# Binder design against a helical surface of a Saccharopolyspora GAF domain-containing protein

A surface that mixes small nonpolar residues with long charged ones poses two chemical problems at once: a binder must fit closely enough to displace water, and it must compensate for any charge it covers. The site considered here, on a GAF domain-containing protein from Saccharopolyspora, is such a surface, with helices presenting glycine, alanine and leucine alongside arginine and glutamate.

Target sequence: MDGRREHTGAPVLGALLSGLVLTVPGAAMGCLSSAAPVRLSLHTDSRAAAIDAGQLREGSGPRVEVARTRRAVHADVTQVRICWPRFARAAREAHVFSFLIVPLTGSPQLDGAVSLYGGRSHAFTDADVTTALRAVAGIRRELLGLAADRTPRRR

Starting minibinder, 70 residues: MTEEELAAKLLFILKTYDGDREELKEAVRKHLSSPEERKGAKKAYAKFQGEGLIDVSVEELEEIFDEVEA

A model of the two together, with the target as the first chain:
């Protein structure tokens, strides 16, 4: 008992991300990245994490666009070759041909997104977009719960 | 699909469709469509519940699955 750690969010977030990717047929892989209220990165495949991290590091790409606008971006990689050429190259090297990136919304203290990457063009249907957008509420709840656990009360 | 993957799908469904019982049942029918998948998901789900990570009891889950199969 005394040596056991309480698990209060990170394992659930990982399972939620895995479950989302397994539920969305067009998603080959995904990642969850958050800068606030808790800094974390979770992925189902390290390639997804690398594509997201590259965008954030460079300050360019659809993941950065989602952070700036707080609106989802859903497109084929070929459609963004001109505006995001480095992202497009990194995506294709990872066998990614389409993407769906949704922001974590519903609270002003959130800065994060879920990125889903597809292994073919047109991988994401309208139903898939709806599913990903609906997923945000549960993920938000777990992130906010995790932030409360990791922020000790000091007065 | 492994029991762990089935449990992740089930957790996702329960957390995503928690506001409407009929939508929840429809998502279960669509994404955990076979009795074998639901049985495997339930078995692995109980491990997550024992770790205090999940609100929905195994008994509540069984009721949902019974309604799906009715």
């Amino acid at each position: 008992m005394d040596g056991r750690r309480e698990h209060t969010g990170a394992p659930v977030l990982g399972a939620l991300l895995s479950g989302l990717v397994l539920t969305v047929p067009g998603a080959a892989m995904g990642c969850l990245s958050s800068a606030a209220p808790v800094r974390l990165s979770l992925h189902t495949d390290s390639r997804a994490a690398a594509i997201d991290a590259g965008q954030l590091r460079e300050g360019s790409g659809p993941r950065v666009e989602v952070a700036r606008t707080r609106r989802a971006v859903h497109a084929d990689v070929t459609q963004v070759r001109i505006c995001w050429p480095r992202f497009a190259r990194a995506a294709r090297e990872a066998h990614v041909f389409s993407f769906l990136i949704v922001p974590l919304t519903g609270s002003p203290q959130l800065d994060g997104a879920v990125s889903l990457y597809g292994g073919r063009s047109h991988a994401f249907t309208d139903a898939d977009v709806t599913t990903a957008l609906r997923a945000v509420a549960g993920i938000r709840r777990e992130l906010l719960g995790l932030a409360a656990d990791r922020t000790p009360r000091r007065r | 699909m492994t029991e762990e993957e089935l449990a992740a799908k089930l957790l996702f469904i329960l957390k995503t469709y928690d506001g409407d019982r009929e939508e929840l049942k429809e998502a279960v029918r669509k994404h955990l469509s076979s009795p074998e998948e639901r049985k495997g998901a339930k078995k692995a789900y109980a491990k997550f519940q024992g770790e205090g990570l999940i609100d929905v009891s195994v008994e509540e889950l069984e009721e949902i699955f019974d309604e799906v199969e009715a």

All structures and binding outcomes described here are computed predictions, not measurements. Each design adds substitutions to the current lead, the best design so far, and is compared with it.

## The first helix and its neighbours

Design 1 combines E5Q and A44G. Binder Glu5, in helix 1, rests against target Leu22, while Ala44, in binder helix 3, makes no lasting contact. Provided both substitutions are present, the binder's hold is predicted to tighten. Gln5 still meets Leu22, and binder Ala8 loses its packing against target Ala15, so the contacts do not explain the gain. Both substitutions are carried forward.

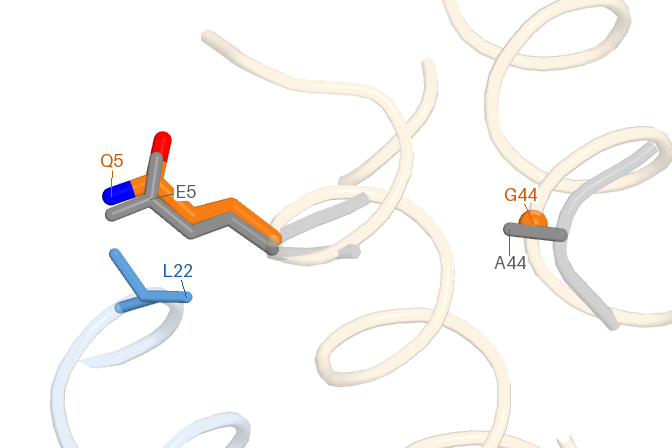
E5Q and A44G with target Leu22, showing old side chains in gray, new ones in orange and target residues in blue. In every panel, a dashed line is a polar contact in that particular model; some don't hold up in repeat predictions, and the text doesn't count them.

Design 2 introduces F12Y, T16W and H31L. In binder helix 1, Phe12 lies across target Gly19, Leu20, Thr23, Thr131 and Ala135, and Thr16 meets target Arg134 through packing and a backbone hydrogen bond. His31, in helix 2, touches target Thr23. If these substitutions go ahead, the current lead is expected to remain much the better binder. The variant cannot be placed reliably on the target. Crowding by the enlarged side chains is plausible, but no single substitution can be blamed.

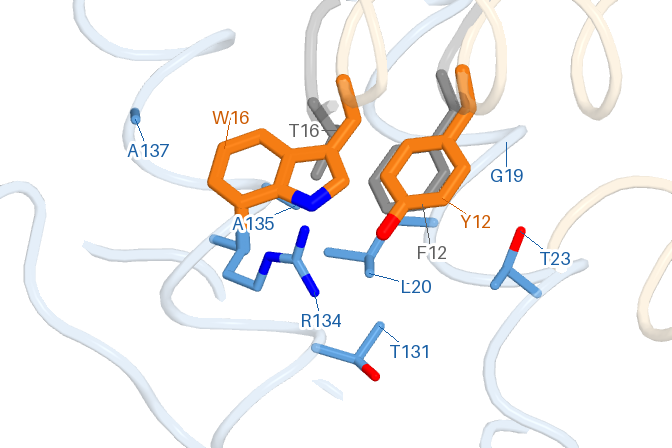
F12Y and T16W with target Gly19, Leu20, Thr23, Thr131, Arg134 and Ala135.

Design 3 carries A8L, F12W and D18Y. Binder Ala8 only grazes the target helix between Ala15 and Leu22, Phe12 covers the patch around target Gly19, and loop residue Asp18 forms a salt bridge with target Arg141. Computationally, this binder compares unfavorably with the current lead. Leu8 packs against target Ala15, Ser18 and Leu22, Trp12 keeps the phenylalanine's partners, and Tyr18 leans on Arg141. The added packing may not repay the lost charge pair.

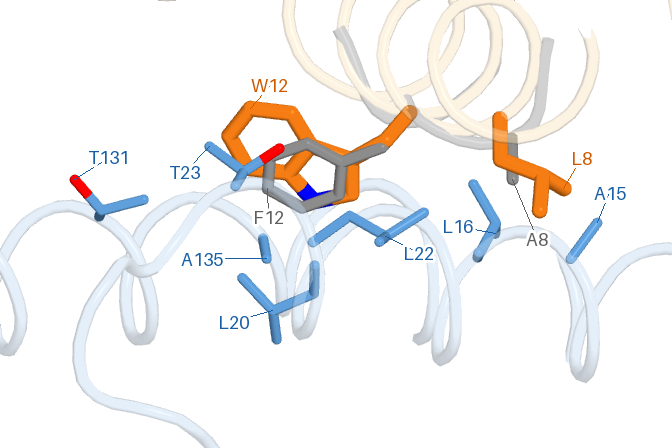
F12W and A8L with target Ala15, Leu16, Leu20, Leu22, Thr23, Thr131 and Ala135.

Design 4 makes K15T, F48Y and A70Q. Binder Lys15, in helix 1, touches target Leu16, with a backbone hydrogen bond to Arg141 and a salt bridge to Glu142. Binder Phe48, in helix 3, brushes target Ala15, and the terminal Ala70 has no stable partner. After these substitutions, the binder is predicted to bind about as before. Thr15 contacts target Leu16 and Gly138, while binder Tyr48 and Ala8 settle against Ala15, perhaps offsetting the lost polar bonds. The current lead stays.

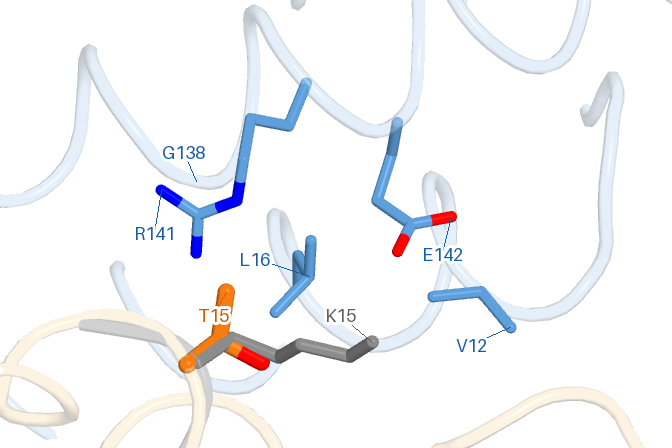
K15T with target Val12, Leu16, Gly138, Arg141 and Glu142.

Design 5 combines F12M, T16S and L53N. Binder Phe12 spans both target helices, Thr16 adjoins target Arg134, and loop residue Leu53 skims target Pro11 and Val12. With these substitutions present, the modelled hold is about the same, and the current lead is retained. Met12 keeps the ring's partners except Thr131, Ser16 keeps the packing but not the hydrogen bond, and Asn53 lightly touches target Glu142. An aromatic ring therefore seems dispensable at position 12.

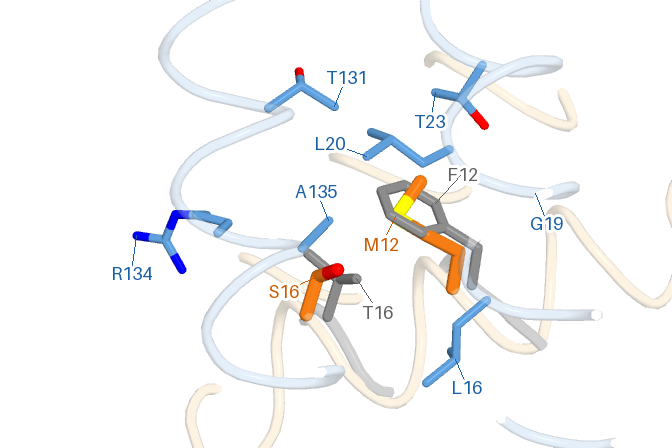
F12M and T16S with target Leu16, Gly19, Leu20, Thr23, Thr131, Arg134 and Ala135.

## The loops and the polar margins

Design 6 joins K15T and F48Y with L53A. In the current lead, Lys15 pairs with target Glu142, while Phe48 and Leu53 make only glancing contacts. If these substitutions go ahead, the current lead is predicted to be outperformed. Thr15 touches target Leu16, Tyr48 covers target Val12 and Ala15, and Ala53 packs against target Arg141 with a backbone hydrogen bond to Glu142. Comparison with design 4 points to L53A, although that design also carries A70Q. Removing the leucine may let the loop approach Glu142. This design becomes the current lead.

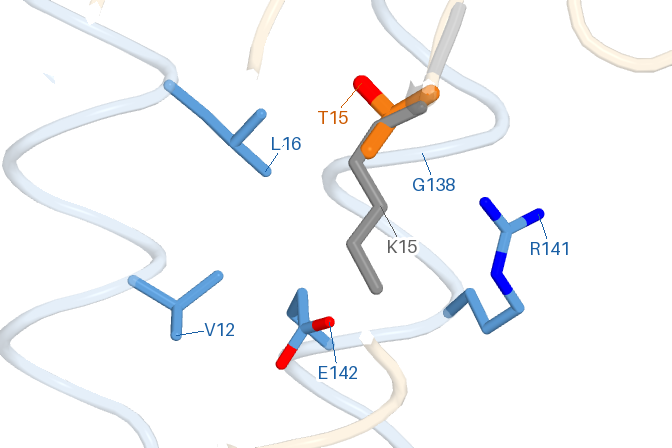
K15T beside target Val12, Leu16, Gly138, Arg141 and Glu142.

Design 7 introduces K9N and H31L. Binder Lys9, in helix 1, lies against target Leu22, and His31 against target Thr23. Computationally, the variant binds far less favorably than the current lead. Both new residues keep those partners, but binder Ala8 loses target Ser18, and binder Leu11 loses target Val12 and Leu16. Helix 1 may sit differently, although the contacts hardly account for so large a drop.

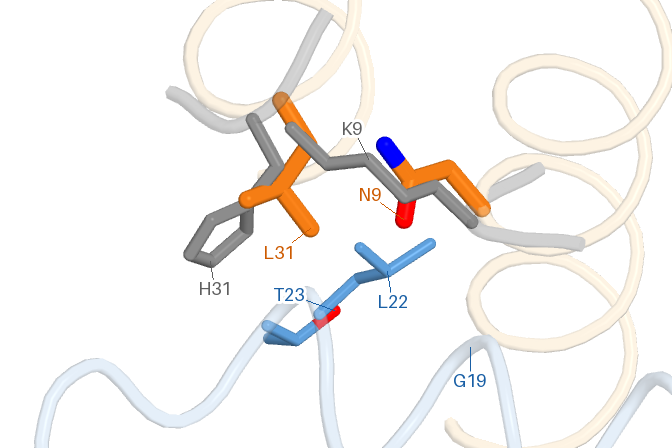
K9N and H31L with target Gly19, Leu22 and Thr23.

Design 8 carries D18Q, K47P and G50E. Binder Asp18 pairs with target Arg141, whereas Lys47 in helix 3 and Gly50 in the following loop have no lasting contacts. After these substitutions, the binder is expected to bind more loosely. Neutral Gln18 scarcely reaches Arg141, and binder Ala53 loses target Arg141 and Glu142. Pro47 and Glu50 remain off the interface, but adding proline and removing glycine both restrict the backbone and could displace the loop.

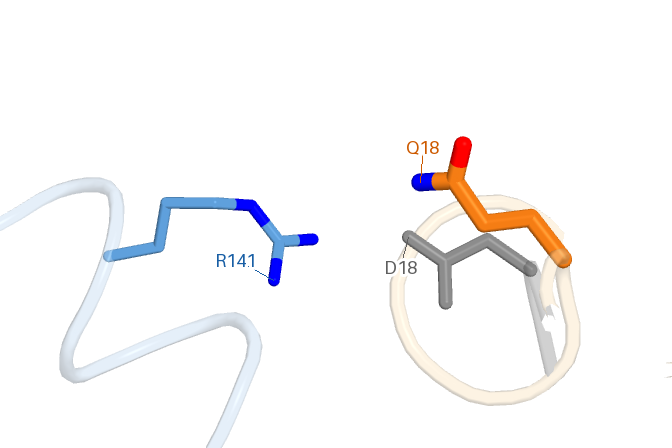
D18Q with target Arg141.

Design 9 makes L11K, E23G and E51I. Binder Leu11, in helix 1, packs against target Val12 and Leu16. Glu23, in helix 2, forms a salt bridge with target Arg134, and loop residue Glu51 grazes target Val12. Provided these substitutions are present, the predicted hold loosens greatly, and no dependable binding arrangement emerges. Placing a charge against nonpolar residues and deleting a salt bridge could each contribute.

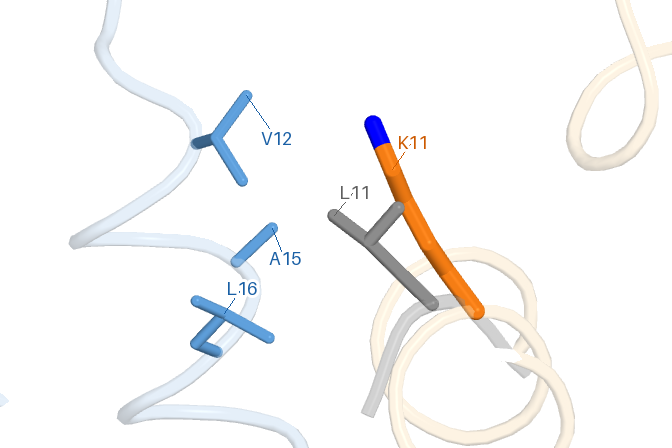
L11K with target Val12, Ala15 and Leu16.

Design 10 combines T15S, Y17F and E23A. Binder Thr15 touches target Leu16, while loop residue Tyr17 packs against the same target Arg134 that pairs with Glu23. If these substitutions are made, the current lead remains the better predicted binder. Ser15 keeps Leu16 and gains a backbone hydrogen bond to target Arg141, but Phe17 and Ala23 leave the interface, and binder Asp18 loses its salt bridge. Poorer engagement of both arginines is a likely cause.

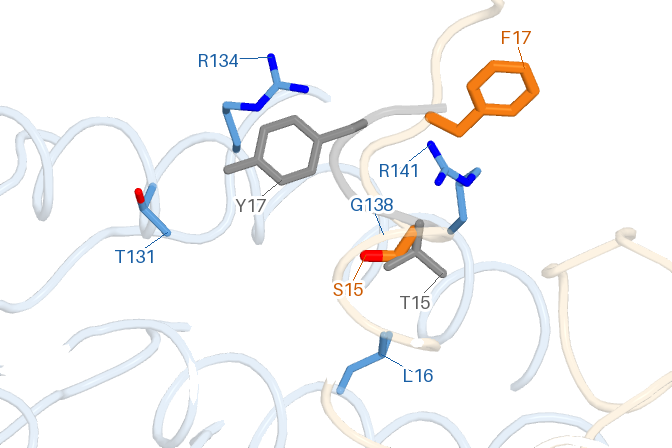
T15S and Y17F with target Leu16, Thr131, Arg134, Gly138 and Arg141.

Design 11 introduces T15K, E51K and A53L. Binder Thr15 meets target Leu16, Glu51 brushes target Val12, and Ala53 engages target Arg141 and Glu142. Computationally, this binder falls far short of the current lead. Lys15 recovers its bonds to Arg141 and Glu142, but Leu53 turns to Val12, which Lys51 and binder Ile54 no longer touch. The restored salt bridge apparently cannot make up for the altered loop.

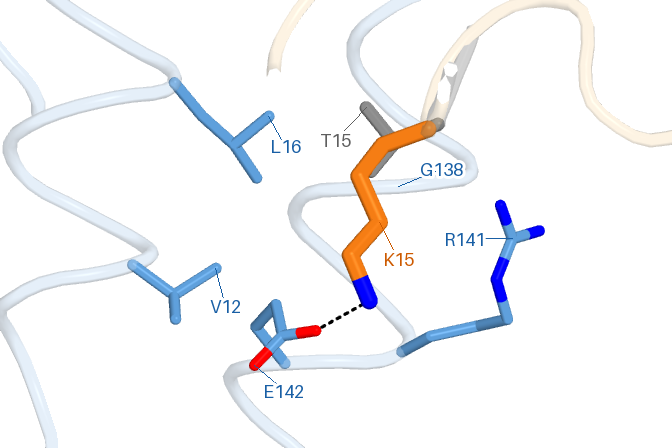
T15K with target Val12, Leu16, Gly138, Arg141 and Glu142.

Design 12 carries L11Y and G52E. Binder Leu11 rests on target Val12 and Leu16, and loop residue Gly52 lies just within reach of target Val12 and Glu142. After these substitutions, the binder is predicted to bind much more loosely. Tyr11 only skims target Ala15 and Leu16, Glu52 finds no partner, and binder Ala53 and Ile54 lose their contacts. Glutamate may be repelled by Glu142 or disfavor a turn that glycine permits, and tyrosine may also fit poorly.

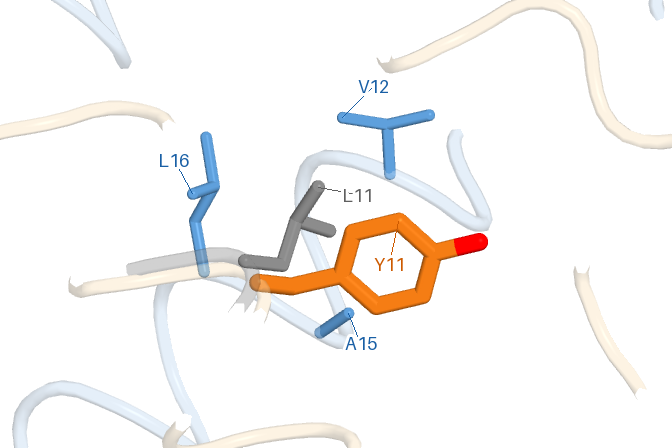
L11Y with target Val12, Ala15 and Leu16.

## The nonpolar centre and its flanks

Design 13 makes F12T, T16W and Y17W. Binder Phe12 occupies the central patch, and Thr16 and Tyr17 both contact target Arg134. With these substitutions present, the computed hold weakens sharply. Thr12 hydrogen-bonds to the backbone of target Leu16 and Leu20 but packs only against Gly19. Trp16 spreads over target Thr23, Thr131 and Arg134, Trp17 disengages, and binder Leu11 and Asp18 lose their contacts. The new hydrogen bonds seem a poor exchange for nonpolar coverage and a salt bridge.

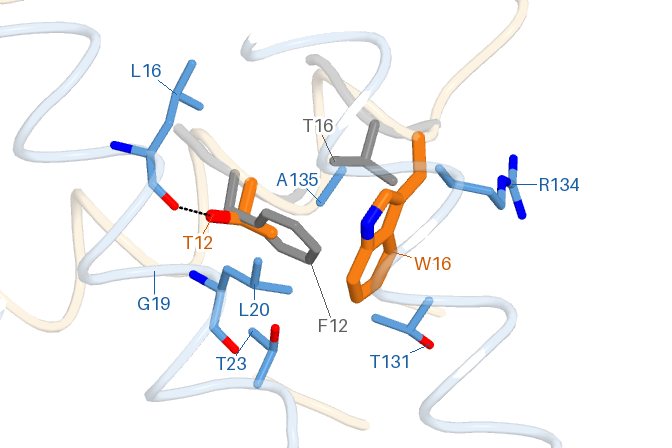
F12T and T16W with target Leu16, Gly19, Leu20, Thr23, Thr131, Arg134 and Ala135.

Design 14 combines F12I, Q49A and A53K. Binder Phe12 touches target Gly19, Leu20, Thr23, Thr131 and Ala135. In the binder loop, Gln49 has no stable partner and Ala53 meets target Arg141 and Glu142. If these substitutions go ahead, the current lead is expected to be surpassed. Ile12 gives up Thr131 and adds target Leu16 and Ile139. Lys53 keeps the backbone hydrogen bond and packs against Glu142, Ala49 stays free, and binder Leu11 recedes. The branched isoleucine may fit better between the target helices, though its effect is not isolated. All three substitutions are carried forward.

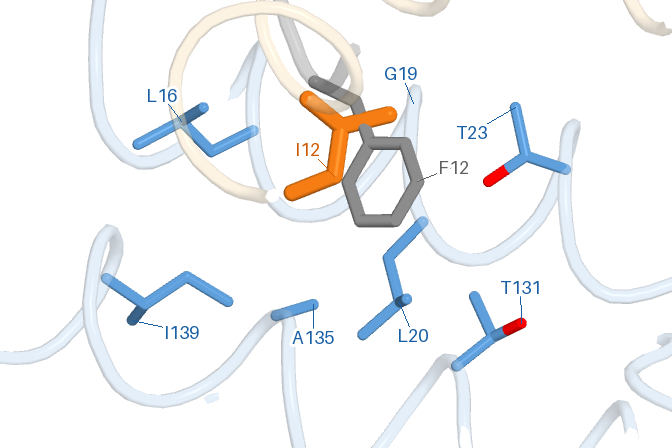
F12I with target Leu16, Gly19, Leu20, Thr23, Thr131, Ala135 and Ile139.

Design 15 introduces Q5L and L11F. Binder Gln5 lies against target Leu22, and Leu11 now only grazes target Ala15 and Leu16. Computationally, the variant binds much less favorably than the current lead. Leu5 retains Leu22, Phe11 packs against Ala15, and binder Lys53 gains a salt bridge to target Asp149. Binder Tyr48, however, loses target Val12 and Ala15, suggesting that the new ring competes for its space.

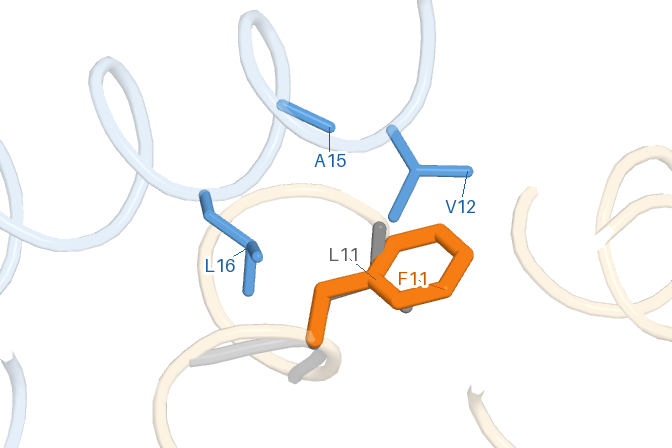
L11F with target Val12, Ala15 and Leu16.

Design 16 carries A8V and L11A. Binder Ala8 sits against target Ala15 and Ser18, one helical turn from the lightly engaged Leu11. After these substitutions, predicted binding is far looser, and the binder's placement is uncertain. Valine may crowd a close approach between helices, while alanine may remove support that Leu11 gives its neighbours.

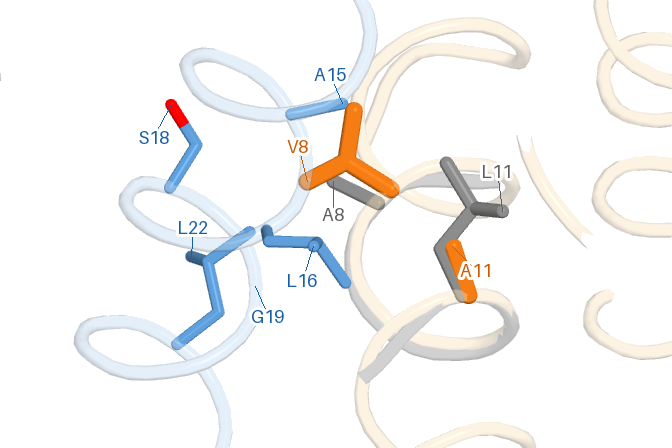
A8V and L11A, overlaid on the earlier design's pose, with target Ala15, Leu16, Ser18, Gly19 and Leu22.

Design 17 makes D18E and H31R. Binder Asp18 pairs with target Arg141, and His31 touches target Thr23. Provided both substitutions are present, the hold is predicted to loosen. Glu18 switches its salt bridge to target Arg134, and Arg31 adds a hydrogen bond to target Thr131, but binder Ile12 loses target Ala135 and Ile139. The longer side chains may form their polar bonds at the expense of central packing.

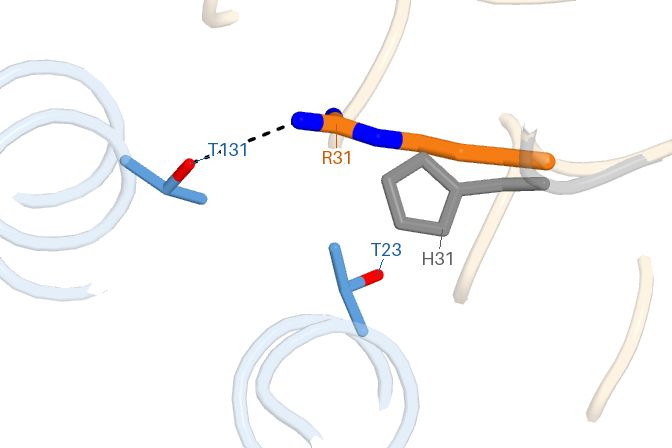
H31R with target Thr23 and Thr131.

## The assembled interface

Design 14 is the best overall and is predicted to bind far better than the starting minibinder. It carries E5Q, F12I, K15T, A44G, F48Y, Q49A and L53K.

Final sequence: MTEEQLAAKLLIILTTYDGDREELKEAVRKHLSSPEERKGAKKGYAKYAGEGKIDVSVEELEEIFDEVEA

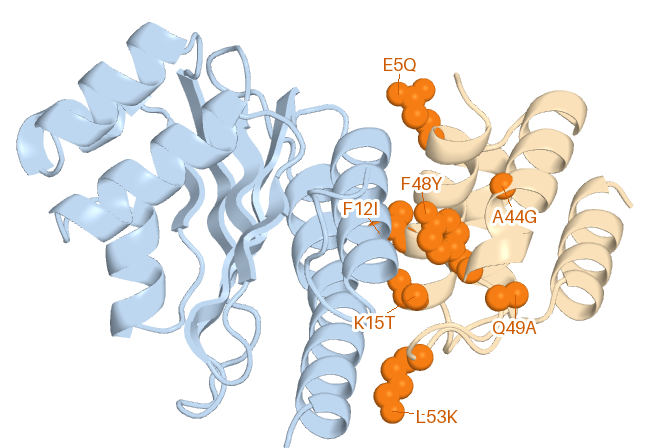
The final complex, with the target in pale blue, the binder in pale orange and side chains that differ from the start as orange spheres.

The predictions favor a medium-sized nonpolar side chain at binder position 12, where isoleucine reaches target Leu16, Gly19, Leu20, Thr23, Ala135 and Ile139. Around it they favor compact residues at binder positions 8, 15 and 16, with Gln5, Lys9 and His31 covering target Leu22 and Thr23. At the charged margin, the preferred binder pairs Asp18 with target Arg141 and sets Glu23 and Tyr17 against target Arg134. Binder Tyr48 and Ile54 cover target Val12, and either alanine or lysine at position 53 permits a backbone hydrogen bond to target Glu142.

The predictions disfavor designs that replace binder Leu11, put tyrosine, tryptophan or threonine at position 12, put tryptophan at 16, disturb the arginine salt bridges, or exchange the loop glycines at 50 and 52 for glutamate. Because every design changes several residues together, these preferences are inferences about combinations and are less certain for any single position.